User: A tyrosine sits on one strand of my target, a YmaF family protein from Bacillota, with a helical minibinder lying against it. What does this site want from a binder?

Target: MEEIIMGKKYCEEKCQNPYYHVHSYAIYTQVDDCHRHIIRGVTSPAPDTPGHKHDFEGTTSCNEGHTHCYHGCTEKPKYMCNGHIHDFCGKTSCDEGHKHRYQGTTDRDRRSFCR

Starting binder: LTREEAREMADAMMPDMPAEDKDRLVDTVMRRFEAAGIGPDADANNAEVQRMAILIMSDEYDEWLARQ

A model of the two together, with the target as the first chain:
Amino acid sequence: MEEIIMGKKYCEEKCQNPYYHVHSYAIYTQVDDCHRHIIRGVTSPAPDTPGHKHDFEGTTSCNEGHTHCYHGCTEKPKYMCNGHIHDFCGKTSCDEGHKHRYQGTTDRDRRSFCR
Amino acid sequence: LTREEAREMADAMMPDMPAEDKDRLVDTVMRRFEAAGIGPDADANNAEVQRMAILIMSDEYDEWLARQ
Repeated sequence: MEEIIMGKKYCEEKCQNPYYHVHSYAIYTQVDDCHRHIIRGVTSPAPDTPGHKHDFEGTTSCNEGHTHCYHGCTEKPKYMCNGHIHDFCGKTSCDEGHKHRYQGTTDRDRRSFCR
Repeated sequence: LTREEAREMADAMMPDMPAEDKDRLVDTVMRRFEAAGIGPDADANNAEVQRMAILIMSDEYDEWLARQ
């Protein structure tokens, strides 16, 4: 029983490429200084392993004549019947004397061949 | 979530989708929000609001891709 379970588990890990995937996102920042920005992008690829996370980075939309930079790491996956999503949050860079908080949820995973 | 906000999110998320198809996608988002009792005053930064909008848009986009 244990040998079969361990053998199957080990063999599957050895014989299969990990499922590498990315997530898209598109959300509004919180309002600060009487305006907001859109954060949109695609996360770094990651394998679908227990507790995996994705890095993300980018530049916000240009609003009120400026942009902000952002970067961070998502939360662990939240699985659903047709894939998984990740929550994320953070603060933008300080530009024009202010920054914006943001929080959001990614789109479902999509296979990536970048690894 | 207003229709204008949903359209701006769709434009950001799906730049390859034609405007007419995005209009229909946004119509679906607004109908599902109305059915769920979520009106235009709902905060676009609320996590539940964002998740619902993103997942509906993702489903509609996947269906659109399958027809291409």

Model: That tyrosine is the target's Y28, on a face of strands edged by arginine-bearing loops. Every structure and outcome here is computed, not measured.

User: The binder's M13, in helix 1, rests against the target's A26 and D107. Is the M13R mutant going to bind worse?

Model: Yes, much worse, by prediction, and no reliable binding arrangement emerges. Although D107 offers an opposite charge, the spot beside A26 probably suits a nonpolar side chain better. The starting design remains the parent sequence.

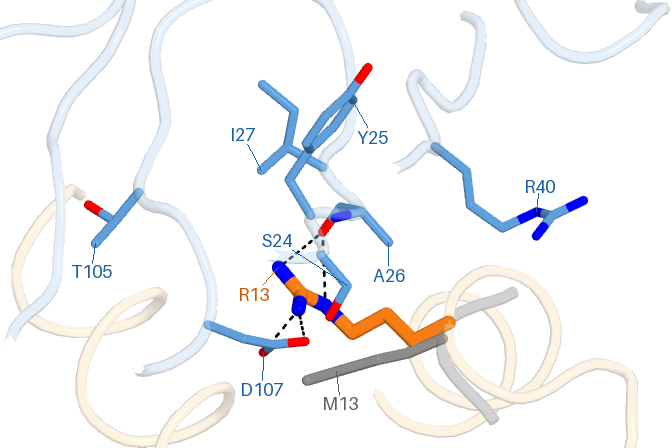
M13R near the target's A26 and D107, with the old side chain gray, the new one orange and target residues blue. In every panel, a dashed line is a polar contact in that particular model; some don't hold up in repeat predictions, and the text doesn't count them.

User: In helix 3, the binder's S58 hydrogen-bonds to the target's D107, R108 and R110. How does S58D compare with the parent sequence?

Model: Its predicted affinity falls far short, and its placement is uncertain. Aspartate might suit the arginines, but it likely repels D107 and cannot donate a hydrogen bond as serine does.

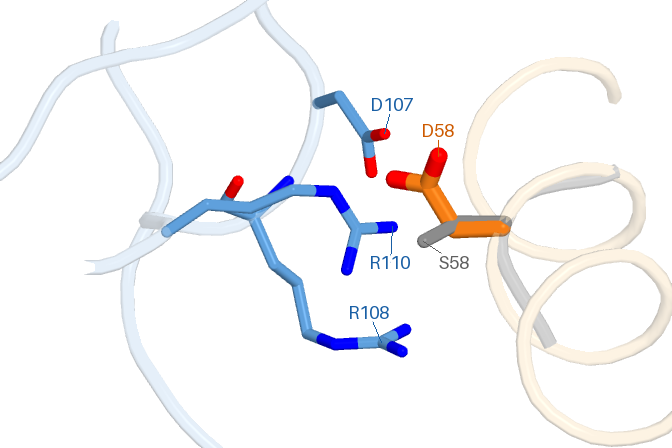
S58D overlaid on the earlier pose, with the target's D107, R108 and R110.

User: The binder's R51 lies against the target's I85 and T105 and forms a salt bridge with D87, near the like-charged K78. My colleague thinks R51L binds more poorly. Is that true?

Model: The prediction agrees, by a wide margin, and offers no dependable complex. Pairing with D87 apparently matters more than relieving any repulsion from K78.

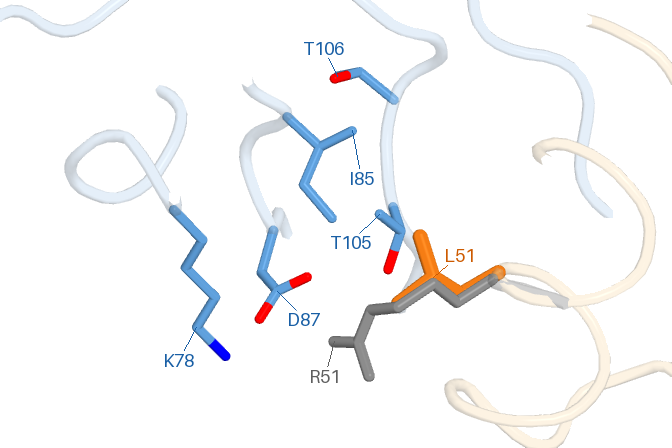
R51L overlaid on the earlier pose, with the target's K78, I85 and D87.

User: The binder's E5 and E8 both touch the target's Y28, E8 with a hydrogen bond. E5 also pairs with the target's R36, and D59 with its R108. Does E5Q/E8Y/D59N improve affinity?

Model: No, predicted affinity drops sharply, with no settled placement. Removing so much negative charge opposite arginines is a plausible cause, though no single substitution can be blamed.

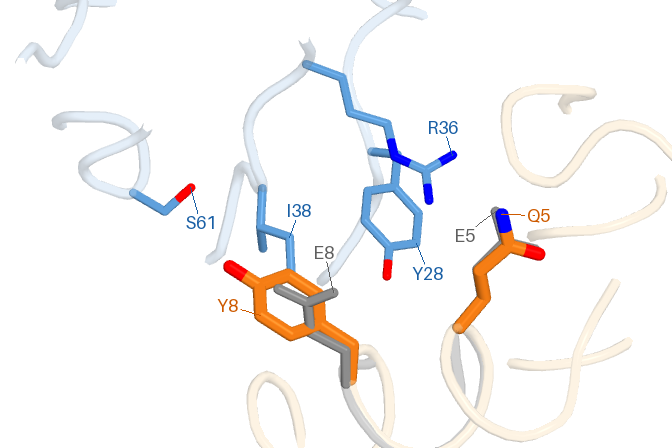
E8Y and E5Q overlaid on the earlier pose, with the target's Y28, R36 and I38.

User: The binder's A47, in helix 3, only grazes the target's Q103 and T105. Pick the word for A47L's binding: stronger or weaker?

Model: Stronger, and by a lot, in the prediction. Leucine settles against the target's D87 and G104, probably filling space that alanine leaves open over the glycine. This mutant becomes the parent sequence.

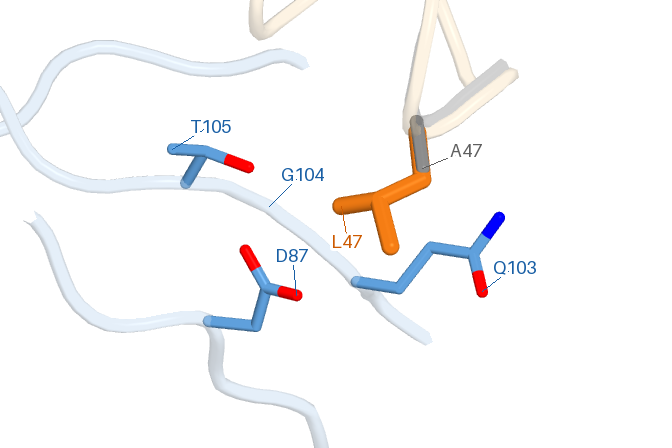
A47L beside the target's D87, Q103, G104 and T105.

User: The binder's loop residue A44 leans on the target's Y28. Is A44P going to bind worse?

Model: Yes, it is predicted to be worse. Proline still leans on Y28, so the contacts do not explain the decline. The parent sequence keeps alanine.

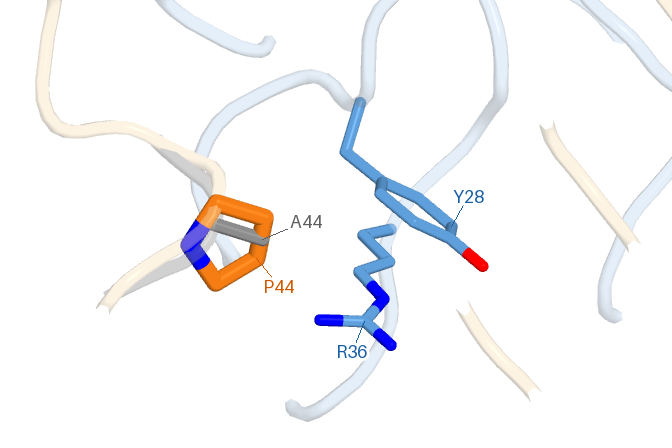
A44P beside the target's Y28 and R36.

User: The binder's D62 forms salt bridges with the target's R108 and R110, while E5 and E8 sit against its Y28. How does E5D/E8A/D62N compare with the parent sequence?

Model: It falls far short in predicted affinity, and no trustworthy complex forms. Shortening E5, trimming E8 and neutralizing D62 could each weaken polar contacts, but their effects cannot be separated.

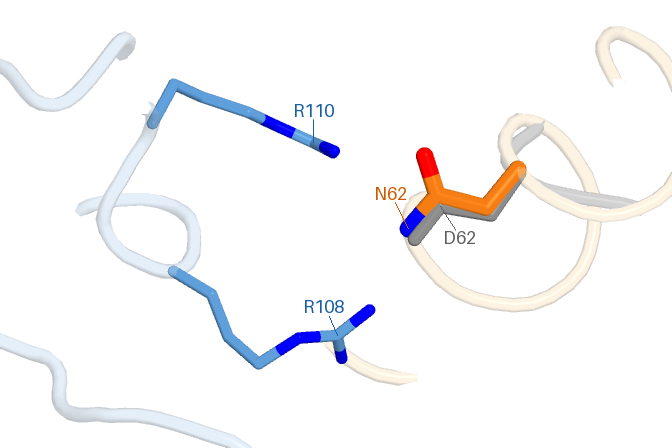
D62N overlaid on the earlier pose, with the target's R108 and R110.

User: In the binder's loops, M14 has no lasting target contact, A44 touches Y28, and N45 touches Q30 and hydrogen-bonds with Y28, T29 and Q103. Is my colleague right that M14Y/A44P/N45S binds more poorly?

Model: No, it is predicted to bind more strongly and becomes the parent sequence. Y14 hydrogen-bonds to the target's D107, P44 stays on Y28, and S45 lies against Y28 and Q30. The binder's M13 also reaches S24 and Y25, while I54 loses D107 and S58 loses R110. Since A44P alone is unfavorable, the gain probably comes from the other substitutions or the combination.

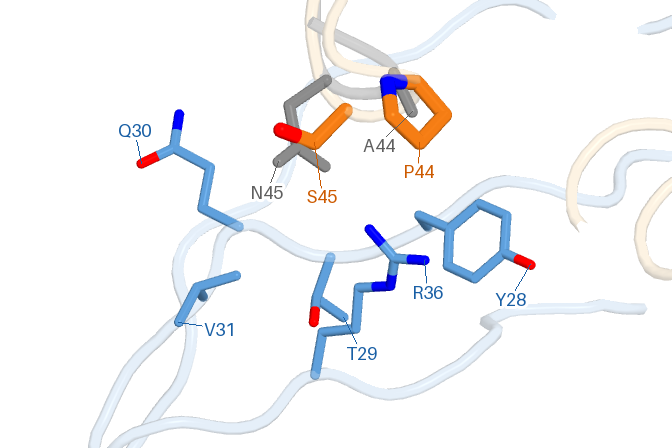
N45S and A44P beside the target's Y28, T29 and Q30.

User: The binder's I54, in helix 3, now rests on the target's T105. Does I54H improve affinity?

Model: No, modelled affinity drops. Histidine hydrogen-bonds to the target backbone at A26 and T105 and touches T106 and D107, but the binder's S58 loses its bond to D107. The new bonds may not repay that loss and the cost of burying a polar ring.

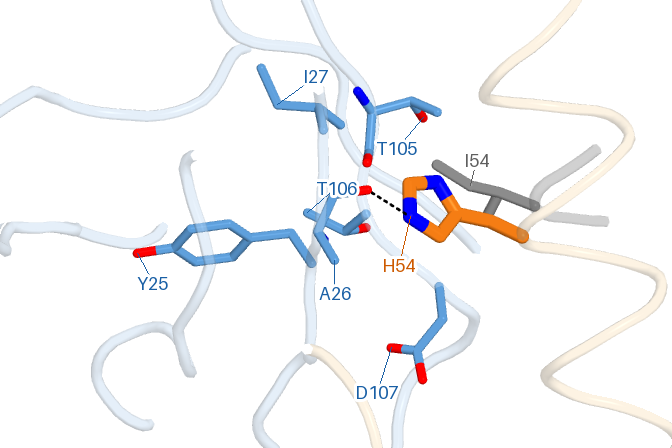
I54H among the target's A26, T105, T106 and D107.

User: The binder's E5 pairs with the target's R36, I54 touches T105, and D59 pairs with R108. Stronger or weaker for E5W/I54T/D59E?

Model: Weaker, as computed. W5 keeps Y28 but not R36, T54 touches D107 instead, and E59 holds no stable contact. The binder's D43 picks up R36, while R51 slips off I85 and T105. The lost salt bridges and packing may all contribute.

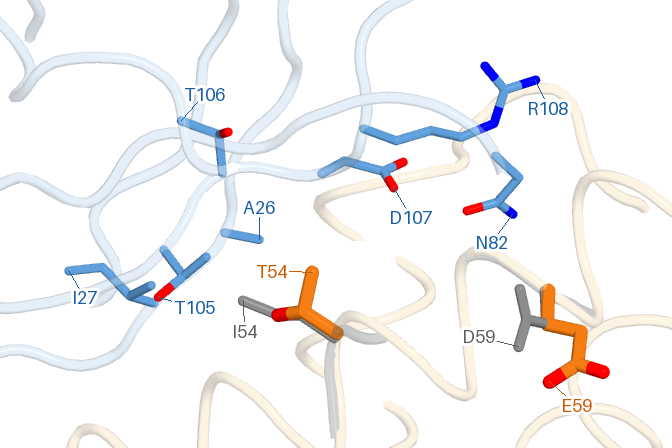
I54T and D59E near the target's T105, D107 and R108.

User: The binder's M9 touches the target's Y28, its R24 in helix 2 makes no regular target contact, and its S58 bonds to D107 and R108. Is M9F/R24A/S58A going to bind worse?

Model: Yes, far worse in the prediction. F9 spreads across the target's A26, I27 and Y28, A24 stays out of contact, and A58 hardly reaches its partners. The missing hydroxyl is a likely cause, consistent with S58D, though it is not isolated here.

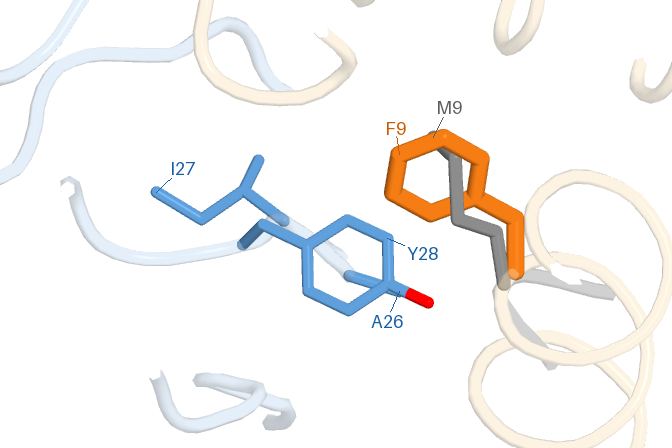
M9F beside the target's A26, I27 and Y28.

User: The binder's S45 touches the target's Y28 and Q30, L47 covers D87, Q103 and G104, and L55 meets M80. How does S45N/L47P/L55R compare with the parent sequence?

Model: It falls short in predicted affinity. N45 regains hydrogen bonds with the target's T29 and Q103, but P47 only brushes Q103 and R55 scarcely meets M80. Losing the leucines' nonpolar packing is the likely cost.

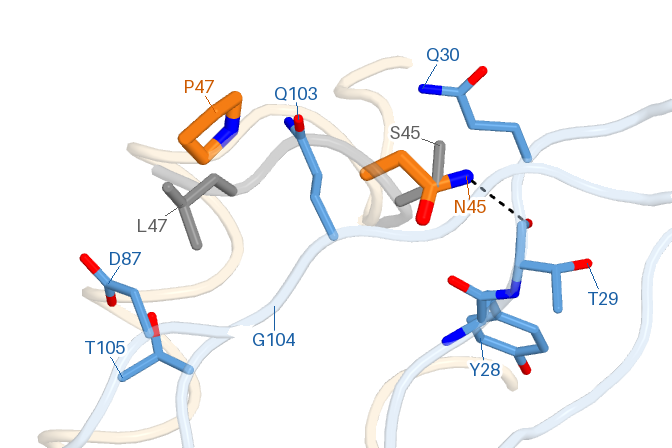
S45N and L47P near the target's T29, Q30, Q103 and G104.

User: The binder's E5 lies against the target's Y28 and pairs with its R36. My colleague expects E5K to bind more poorly. Is that so?

Model: Yes, the prediction supports your colleague. Lysine keeps Y28 but loses R36, and the binder's E8 leaves I38. Although D43 pairs with R36 instead, an acid at position 5 seems to suit that arginine better.

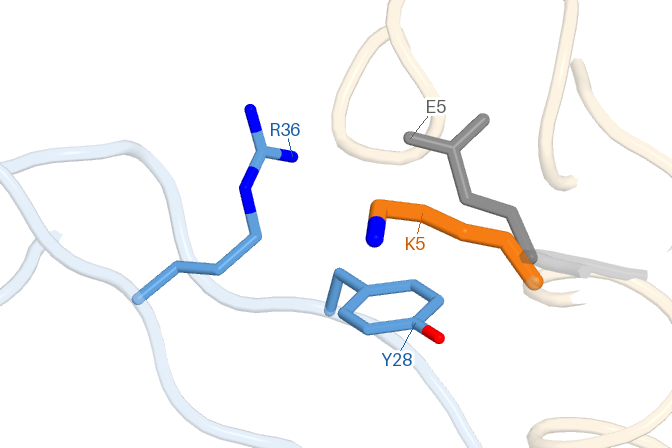
E5K beside the target's Y28 and R36.

User: The binder's E8 touches the target's Y28 and I38, M13 spans S24, Y25, A26 and D107, and D62 pairs with R108 and R110. Does E8L/M13L/D62E improve affinity?

Model: No, predicted affinity is about steady, and the parent sequence stays. L8 makes only glancing contact, L13 keeps S24 through A26, and E62 pairs only with R110. New contacts from the binder's D43 and P44 to R36, and E5 to Y28, may offset the losses.

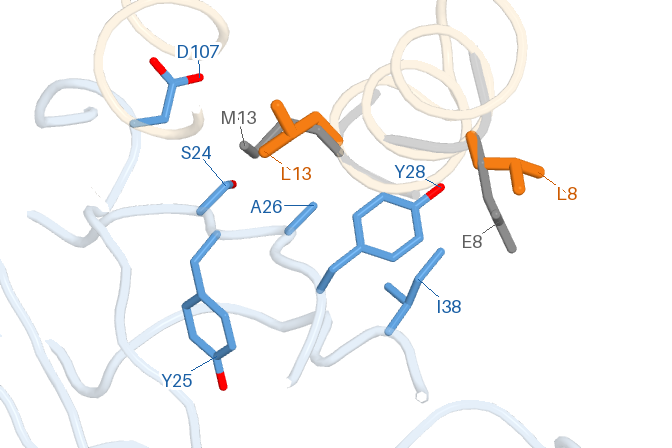
M13L and E8L near the target's Y25, A26, Y28 and I38.

User: The binder's E5 and P44 both touch the target's Y28, with E5 paired to R36 and D59 to R108. Stronger or weaker for E5R/P44G/D59T?

Model: Much weaker by prediction, with no convincing placement. Charge reversal beside R36 echoes E5K, and a looser loop and the lost acid opposite R108 may add to the damage.

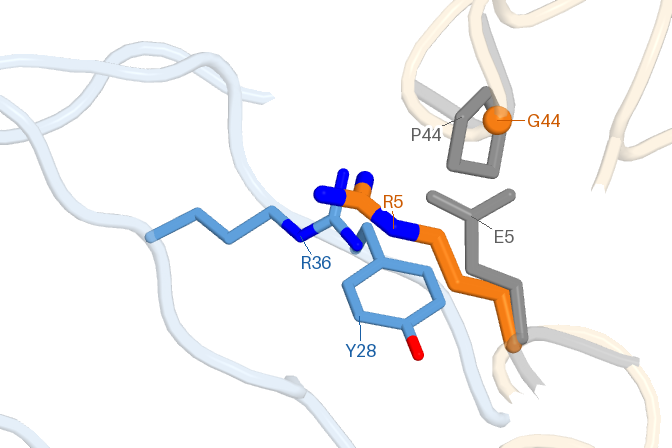
E5R and P44G overlaid on the earlier pose, with the target's Y28 and R36.

User: The binder's Q50, in helix 3, touches the target's I27 and G104 and bonds to the Q103 backbone. M13 lies by A26, and D62 pairs with R108 and R110. Is M13L/Q50Y/D62W going to bind worse?

Model: Yes, it is predicted to be far worse, and its position on the target is unresolved. M13L is tolerated in an earlier mutant, so suspicion falls on the aromatics: tyrosine may crowd the strands, and tryptophan cannot form salt bridges.

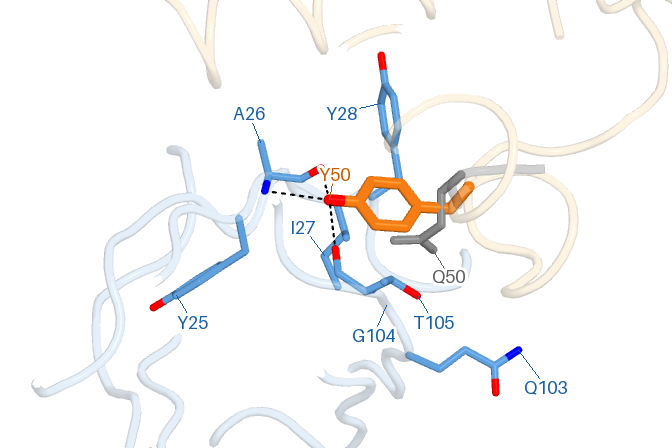
Q50Y among the target's I27, Q103 and G104.

User: The binder's M13 and Q50 have those same contacts, and its L25, in helix 2, has no consistent target partner. How does M13L/L25I/Q50N compare with the parent sequence?

Model: It outperforms the parent sequence in predicted affinity and replaces it. L13 keeps the target's S24 through A26, I25 stays off the interface, and N50 retains I27 while bonding to the backbone of both Q103 and T105. The shorter amide may fit better, though no substitution can take sole credit.

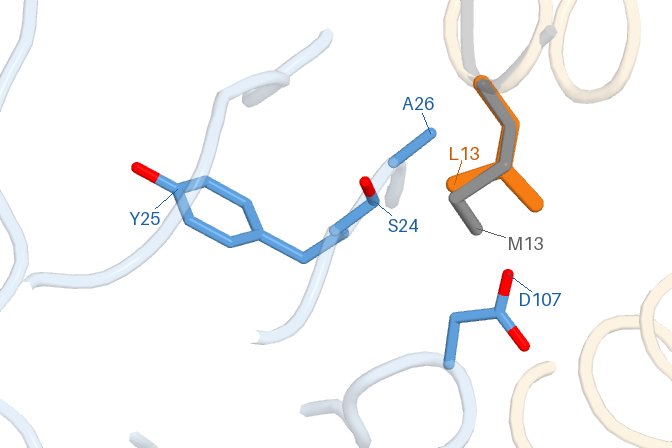
M13L beside the target's S24, Y25, A26 and D107.

User: Which design is best overall, and what does this target want?

Model: The best carries M13L/M14Y/L25I/A44P/N45S/A47L/Q50N, with a confidently modelled interface and predicted binding far better than the start.

Its sequence is: LTREEAREMADALYPDMPAEDKDRIVDTVMRRFEAAGIGPDADPSNLEVNRMAILIMSDEYDEWLARQ

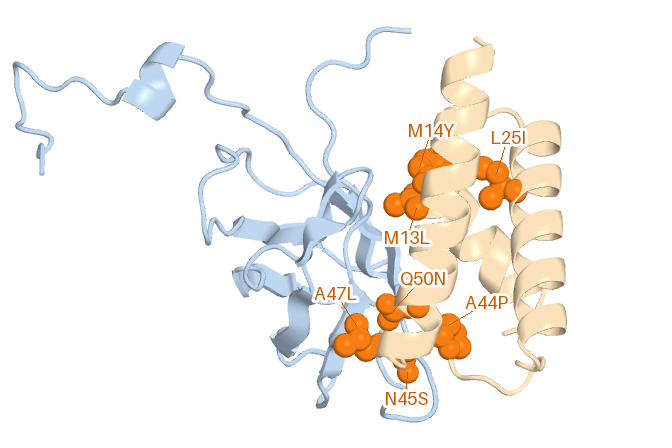
The final complex, with the target pale blue, the binder pale orange and side chains that differ from the start as orange spheres.

The predictions favor a nonpolar core edged by matched charges. On the binder, that means leucine at 47 over the target's G104, the clearest single gain, methionine or leucine at 13 beside A26, and isoleucine at 54 on T105. Binder R51 should face the target's D87, E5 its R36, and the small hydroxyl of S58 its D107 and R108.

With less certainty, because they change only in combinations, the predictions favor tyrosine at binder position 14, asparagine at 50, leucine at 55, and acids at 59 and 62 facing the target's arginine-rich loop. They disfavor positive charge at 5 or 13, aspartate at 58, leucine at 51 and histidine at 54, and possibly large aromatics at 50 or 62.